The target was a DUF2288 domain-containing protein from Pseudomonadota: MSEAQSPSPLYLKLLAETAQIGWSELERFFARGVLLKVARDLDLVSVAESVASDDTKQVAKWLAAGLLERVQAETATDFAARDPELWAVVVSPWVCVQERSGAPS

The starting binder was an antibody Fv, with its heavy chain (HC) and light chain (LC) each numbered sequentially: VH: EVQLQQSGAEVVRSGASVKLSCTASGFSLSESTIHWVKQRPEKGLEWIGWIFAGGISNYVPKFQGKATMTADTSSNTAYLQLSSLTSEDTAVYYCNANVFEAFEIFEYWGQGTLVTVSA VL: DIVMTQSQKFMSTSVGDRVSITCKASQNIDNYLAWYQQKPGQSPKLMIYSASTRATGVPDRFTGSGSGTDFTLTISNMQSEDLADYFCQQDNQLPFTFGAGTKLELK

The two are predicted to dock like this:
């Protein structure tokens, strides 16, 4: 029931480009320092859209709140060991990744 | 100012080991991957591997056993140790880092360290 | 490993010319291709990433093109400061690998 808010063409493009992916396919982006983790309670595609649109105020708010963060060694080690269900979308040079569902904490 | 300062040129004997350093200023090593690259005139550029301080690294298979990467966050310095040196190890060795700043990623390179292996 | 081939080792050029340097990957690398410039006695400098995106501060006379396996770096209106070695590099998969380089020489 979200038809009242028409998604932008950019949002729809990014949604179509969002895919499930394993850590082994993300490691190269981690090595380049461009892998960004998106908090589970955010909409991955909305975050990607704000990054793509250079919405610096919104992106800065997420970074300050820890809702968007560059993947560091601790997270990379965790993803490599668990190989959880990850979803990603590319906003060059960045890759936004979000862990979905099922993982008990 | 962001800078990667590498240690000076080395002349070492075949069979010995050498330890090269790469000291970062203007950013914390604990937040970046450090890559090591070997350059020989006839062989071009070869990627050795990368290290992220705090325990994760990856080596190109041909350099496993030859190269050992370490990092010391208290001195903000990454190290490359080369063992059992041969003439094939004579090269310039670079470090580089990807630095995150103001929601951009910047690639910085050290000036390179020449290692010359003598018989 | 993915092999990156730069078929021309040397190219002679003149100030003001349009120069095209080619790079071929041994398998599909999508657009995960970078171009580096290296002048004598200096470290490599990133010029182009993602096949066609200029790094910050790179003049717009440098243009990257191609996808898949065939890539081109074009320098329009060649300047004397553009004389250097140019290397392609793939970052589609580990290990990252480099082409052997193309040296531009003034003639």
């Amino acid at each position: 029931m979200s038809e009242a808010q028409s998604p932008s063409p950019l949002y729809l493009k990014l949604l179509a480009e969002t895919a499930q992916i394993g850590w082994s396919e993300l490691e190269r982006f981690f090595a380049r320092g461009v892998l960004l983790k998106v908090a589970r309670d955010l909409d991955l595609v909305s975050v990607a859209e704000s990054v793509a649109s250079d919405d610096t105020k919104q992106v800065a708010k997420w970074l300050a709140a820890g809702l968007l963060e560059r993947v560091q060694a601790e997270t990379a080690t965790d993803f490599a060991a668990r190989d959880p269900e990850l979803w990603a979308v590319v906003v060059s040079p960045w890759v936004c990744v979000q862990e979905r569902s099922g993982a008990p904490s | 100012e962001v800078q990667l300062q590498q240690s000076g040129a080395e002349v070492v004997r075949s069979g010995a080991s050498v330890k090269l350093s790469c000291t970062a200023s203007g950013f914390s090593l604990s937040e970046s991957t450090i890559h090591w690259v070997k350059q020989r005139p006839e062989k071009g550029l070869e990627w050795i591997g990368w290290i992220f301080a705090g325990g994760i690294s990856n080596y190109v298979p041909k350099f496993q056993g030859k190269a050992t990467m370490t990092a010391d966050t208290s001195s903000n310095t990454a190290y490359l140790q080369l063992s059992s040196l041969t003439s094939e190890d004579t090269a310039v060795y670079y470090c580089n880092a990807n630095v995150f700043e103001a929601f951009e990623i910047f690639e910085y390179w050290g000036q390179g360290t020449l290692v010359t292996v003598s018989a | 490993d993915i092999v990156m081939t730069q078929s021309q080792k040397f190219m002679s050029t003149s100030v003001g010319d349009r120069v095209s340097i080619t790079c071929k990957a041994s398998q599909n690398i999508d657009n995960y291709l970078a171009w580096y410039q290296q002048k004598p006695g200096q470290s490599p400098k990133l010029m182009i990433y993602s096949a066609s995106t200029r790094a910050t501060g790179v003049p717009d006379r440098f243009t990257g093109s191609g996808s898949g396996t065939d890539f081109t770096l074009t320098i329009s209106n060649m300047q004397s400061e553009d004389l250097a070695d140019y290397f392609c590099q793939q970052d589609n998969q580990l290990p990252f690998t480099f082409g052997a380089g193309t040296k531009l020489e003034l003639k």

The site centred on a helical stretch of the target from Glu27 to Arg32, where Arg32 formed salt bridges with LC Asp91 and HC Glu107. The third HC loop reached across to Arg70 and to a hydrophobic patch made of Leu36, Val51, Val59, Leu63 and Trp94. Residues labelled HC or LC belong to the binder, and all others to the target. Every structure and binding effect described here was predicted by computer, and none was measured. Each design was built on the best one so far, called the baseline.

The first design combined HC E31V + HC F103L + LC F96Y. HC Glu31 had hydrogen-bonded to Arg70 through its backbone, HC Phe103 had covered the hydrophobic patch, and LC Phe96 had rested against Arg28, Ala31 and Arg32. The result was inferior by the score. The valine kept the backbone bond and reached Gln72, but the leucine fell short of Leu63, and the tyrosine left Ala31 while bonding to the Arg28 backbone. Poorer packing was a plausible cause, though no single change could be blamed.

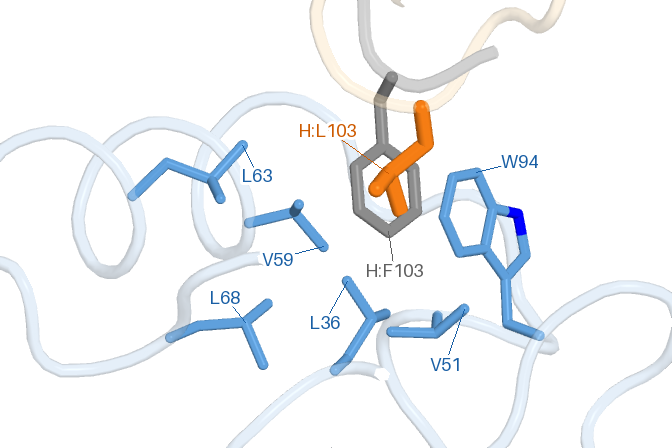
HC F103L is shown among Leu36, Val51, Val59, Leu63 and Trp94, with the old side chain gray, the new one orange and target residues blue. Throughout, dashed lines are the polar contacts of just the one model drawn; the text counts only contacts that most of the models share.

HC N58R replaced an asparagine that only grazed Glu27. The score was essentially unchanged, and the baseline stayed. The arginine lay against Glu27 and formed a salt bridge, but the cost of stripping water from two charges may have cancelled the benefit.

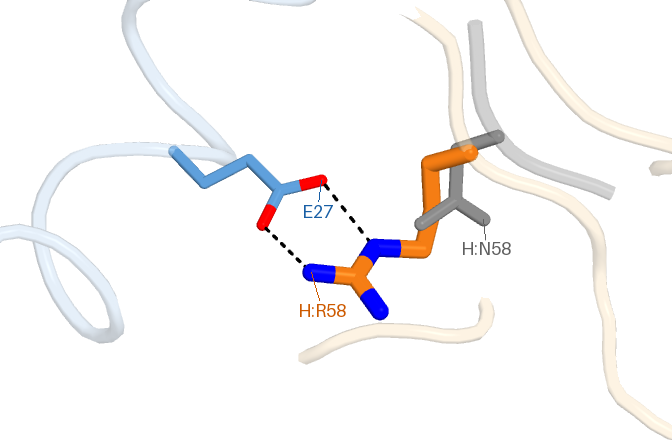
HC N58R is shown beside Glu27.

HC T33V altered a threonine that touched Ala31 and hydrogen-bonded to its backbone. This design was level with the baseline and was not kept. Valine, similar in shape but without a hydroxyl, lost the bond and contacted both Phe30 and Ala31, while HC Asn98 gained a bond to the Arg32 backbone. The gains and losses apparently balanced.

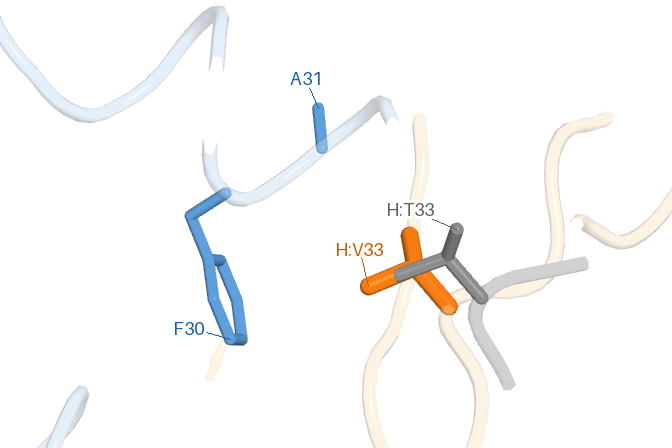
HC T33V is shown with Phe30 and Ala31.

LC F96I exchanged the ring lying against Arg28, Ala31 and Arg32 for a branched side chain. By the score, it was far inferior. Isoleucine kept only a faint contact with Arg32, and HC Thr33 lost its bond to Ala31, although HC Asn98 gained one to Arg32. Since this was a single change, it suggested that hydrophobicity alone was insufficient here and that the ring's size and flat face mattered.

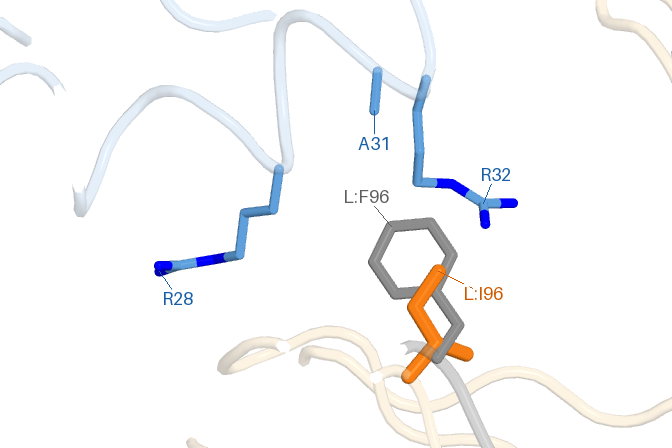
LC F96I is shown against Arg28, Ala31 and Arg32.

Next came HC F103R, at the phenylalanine spanning the hydrophobic patch. It proved inferior to the baseline. Arginine merely brushed Thr56, Val59 and Trp94, and the bond between LC Ser50 and Ser92 disappeared. A charged group was probably a poor match for a surface with so little to pair with it.

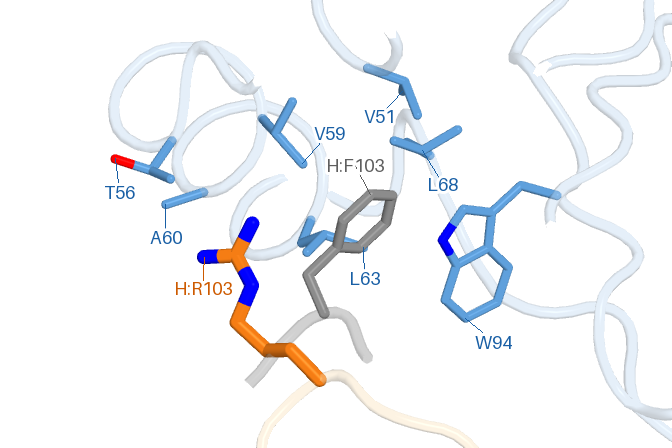
HC F103R is shown near Val51, Thr56, Val59, Leu63 and Trp94.

In HC N98Q + HC F100I + LC L94I, the original asparagine had contacted Arg32, the phenylalanine Arg70 and Trp94, and the leucine Glu27. The score placed this design far below the baseline. Yet all three replacements kept those partners, and LC Ile94 added Arg28. The contacts did not explain the loss.

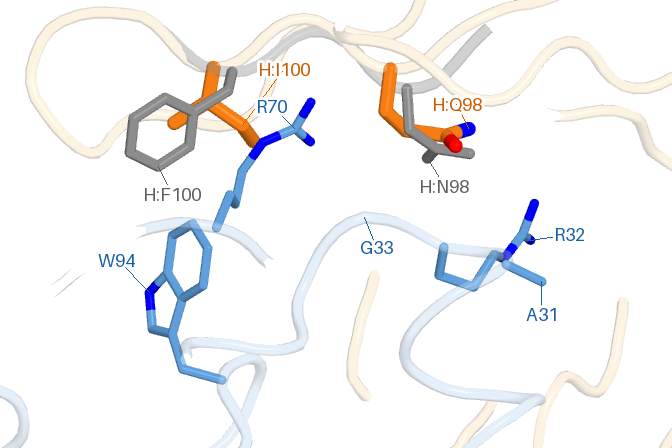
HC N98Q + HC F100I are shown with Arg32, Arg70 and Trp94.

Another design carried HC I56H + HC E104G + LC Y32W. HC Ile56 had sat against Phe30 and Ala76, HC Glu104 had just reached Trp94, and LC Tyr32 had leaned on Phe29. The combination was far inferior by the score. Histidine traded the nonpolar contacts for a hydrogen bond to Thr77, glycine stayed marginal to Trp94, and tryptophan added Val90 and Val95. Lost packing at HC position 56 or a loop loosened by glycine could have been responsible, but the effects were not separated.

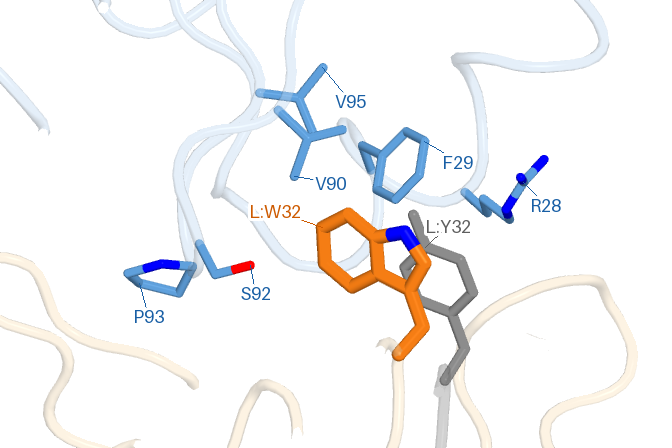
LC Y32W is shown with Phe29, Val90 and Val95.

HC T33Y + HC F100Q + LC S50T changed the threonine bonded to Ala31, the phenylalanine against Arg70 and Trp94, and the serine bonded to Ser92. This design scored as far inferior. The binder could not be placed reliably on the target, so no new contacts could be read. Crowding by a tyrosine in a threonine's space was one possibility.

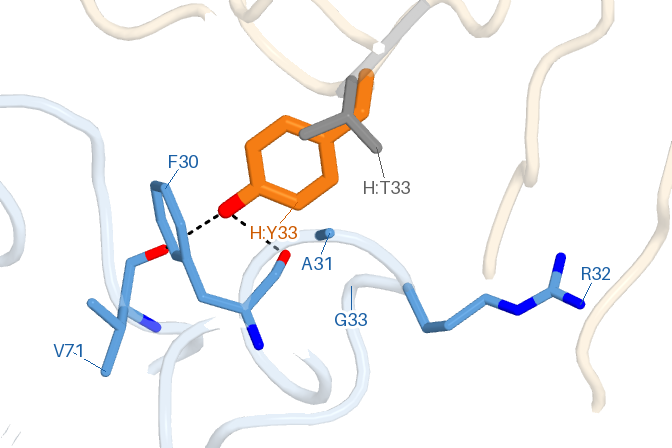
HC T33Y is shown near Phe30, Ala31 and Arg32.

HC E31S shortened the glutamate whose backbone bonded to Arg70. It made no appreciable difference to the score and was not carried forward. Serine made the same bond, which fitted an interaction that depended little on the side chain.

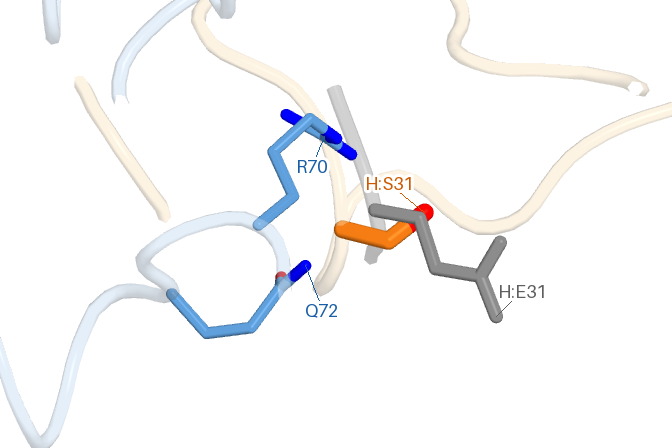
HC E31S is shown beside Arg70 and Gln72.

HC F100Y added a hydroxyl to the ring contacting Arg70 and Trp94. The design came out inferior. Tyrosine kept both partners and bonded to the backbones of Arg32 and Gly33, but its neighbours were affected. HC Thr33 lost its bond to Ala31, HC Ile105 left Val34, and HC Asn98 exchanged packing against Arg32 for a bond to its backbone. Accommodating the hydroxyl may have cost more than the new bonds returned.

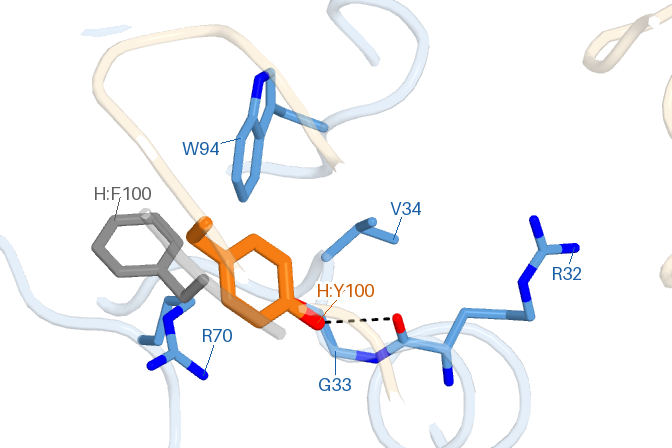
HC F100Y is shown with Arg32, Gly33, Arg70 and Trp94.

HC F100M replaced the same ring, beside Arg70 and Trp94, with methionine. This design was superior by the score and became the baseline. Methionine touched the same two residues and HC Thr33 lost its bond to Ala31, so the contacts offered no clear reason. A flexible, unbranched, nonpolar chain may simply have fitted the space more comfortably.

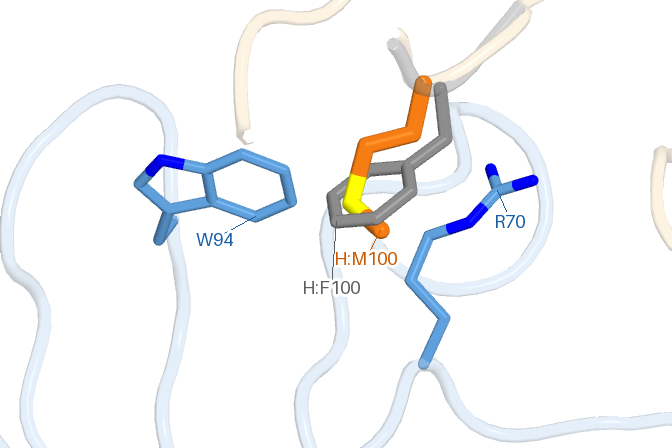
HC F100M is shown with Arg70 and Trp94.

With HC Met100 in place, the next design was HC E31D + LC Y32F + LC L94V. The old residues had supplied, respectively, the backbone bond to Arg70 and contacts with Phe29 and Glu27. It was inferior to the new baseline. Aspartate and phenylalanine preserved their predecessors' contacts, whereas the shorter valine no longer touched the target consistently. That gap was a plausible cause, although the missing tyrosine hydroxyl could also have contributed.

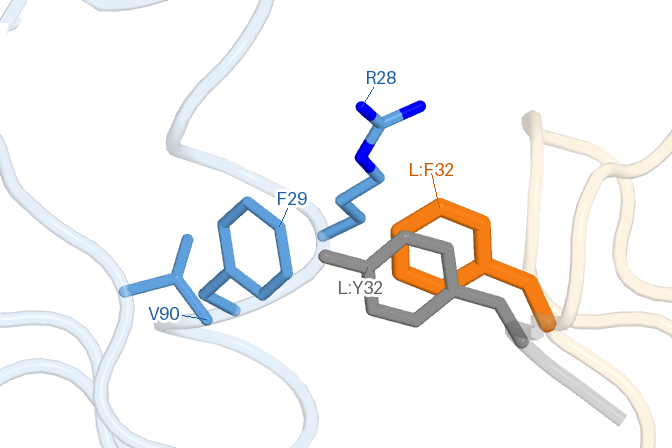
LC Y32F is shown near Arg28, Phe29 and Val90.

HC I56H + HC N98Q + LC Q93D followed. In the baseline, HC Ile56 contacted Phe30, Ala73 and Ala76, HC Asn98 lay against Arg32, and LC Gln93 skimmed Arg28. The score marked this design as far inferior. Aspartate gained a salt bridge to Arg28, but histidine made only glancing contacts with Glu27 and Thr77. Glutamine still touched Arg32, which lost its salt bridge to HC Glu107. Both HC changes had now appeared twice in far inferior designs, casting suspicion on each without isolating either.

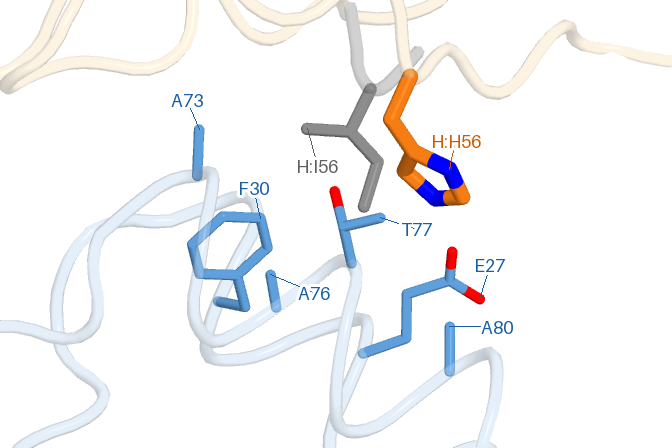
HC I56H is shown among Glu27, Phe30, Ala73, Ala76 and Thr77.

HC N98R changed only the asparagine against Arg32. The outcome was far inferior, and the prediction gave no trustworthy arrangement of the complex. A long, positive side chain next to the target's own arginine probably brought both crowding and repulsion.

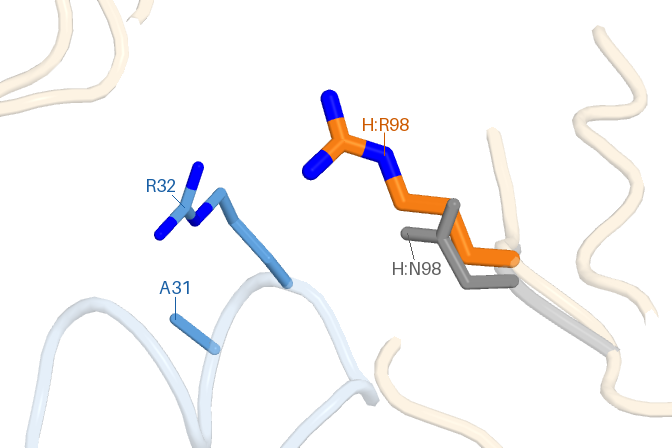
HC N98R is shown beside Ala31 and Arg32.

HC W50Y + HC I105V + LC Y32W involved three packing residues. HC Trp50 had covered Glu27, Phe30 and Ala31, HC Ile105 had touched Val34 and Trp94, and LC Tyr32 had met Phe29. Superior by the score, this design became the baseline. HC Tyr50 kept the old contacts and added a hydrogen bond to Glu27, HC Val105 retained both partners, and LC Trp32 spread from Phe29 to Arg32 and Val90. HC Thr33 regained its bond to Ala31, while LC Gln89 lost one to Arg32. Fuller coverage of the helix may have helped, but the credit belonged to the set, especially as LC Y32W had also featured in a far inferior design.

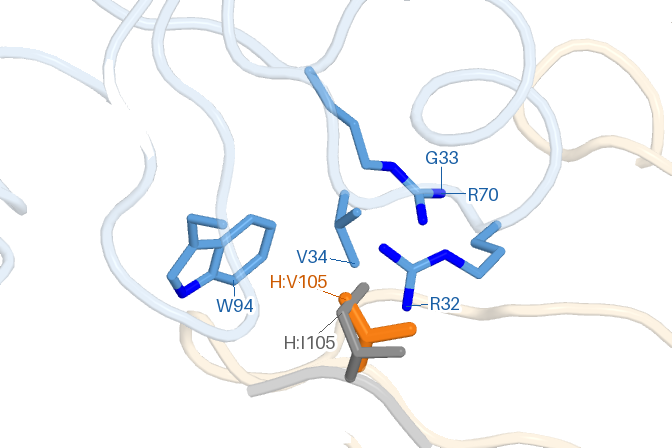
HC I105V is shown with Gly33, Val34 and Trp94.

HC E31D + HC T33V + HC N58R revisited residues that hydrogen-bonded in this baseline to Arg70, Ala31 and Glu27, respectively. The design scored about the same and was not adopted. Aspartate preserved the backbone bond, valine kept the packing against Phe30 and Ala31 without the hydrogen bond, and arginine made a salt bridge to Glu27. This agreed with the tolerance seen when these positions were changed singly.

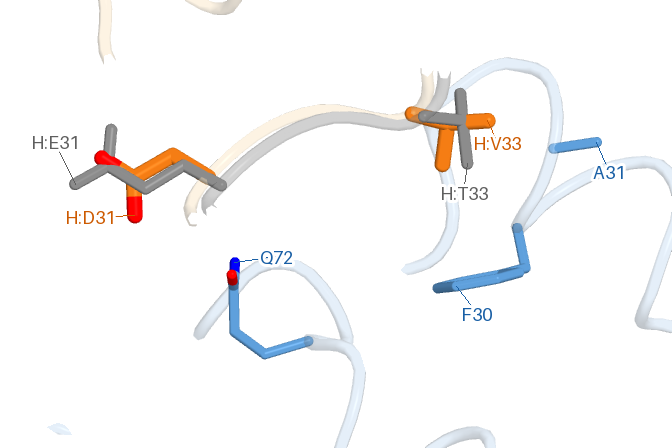
HC E31D + HC T33V are shown with Phe30, Ala31 and Gln72.

The best design overall carried HC W50Y + HC F100M + HC I105V + LC Y32W, had a confidently predicted interface, and was far superior to the start by the score: VH: EVQLQQSGAEVVRSGASVKLSCTASGFSLSESTIHWVKQRPEKGLEWIGYIFAGGISNYVPKFQGKATMTADTSSNTAYLQLSSLTSEDTAVYYCNANVMEAFEVFEYWGQGTLVTVSA VL: DIVMTQSQKFMSTSVGDRVSITCKASQNIDNWLAWYQQKPGQSPKLMIYSASTRATGVPDRFTGSGSGTDFTLTISNMQSEDLADYFCQQDNQLPFTFGAGTKLELK

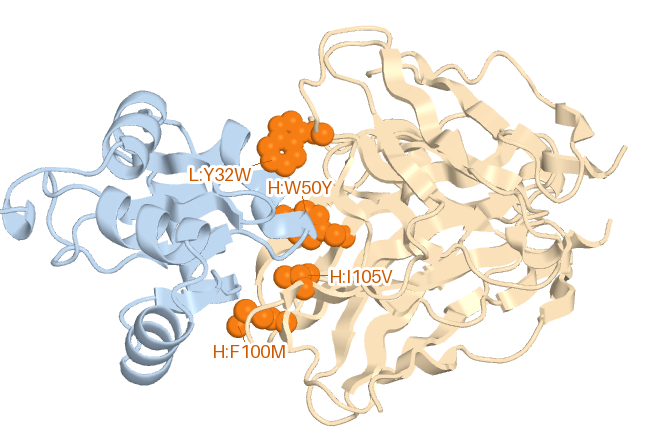
The whole final complex is shown with the target pale blue, the binder pale orange and the side chains that differ from the start as orange spheres.

Taken together, the predictions favored a binder that surrounded the Glu27 to Arg32 helix with aromatic side chains. The clearest case was LC Phe96, joined in the best design by HC Tyr50, HC Phe52 and LC Trp32. Arg32 was best served by a compact, neutral HC Asn98, with the acidic LC Asp91 as its charge partner, although that aspartate was never varied. Nonpolar side chains were favored over much of the remaining site: phenylalanine at HC 103 for the hydrophobic patch, methionine at HC 100 against Arg70 and Trp94, and, on less direct evidence, isoleucine at HC 56, valine at HC 105 and leucine at LC 94. HC positions 31, 33 and 58 tolerated some changes without benefit.

The predictions disfavored arginine at HC 98 or HC 103, tyrosine at HC 100 and loss of the ring at LC 96. Histidine at HC 56, glutamine at HC 98 and a bulky residue at HC 33 were also suspect, though tested only in combinations. An added hydrogen bond or salt bridge was not enough by itself to improve predicted binding, which appeared to depend more on a close, uncrowded fit.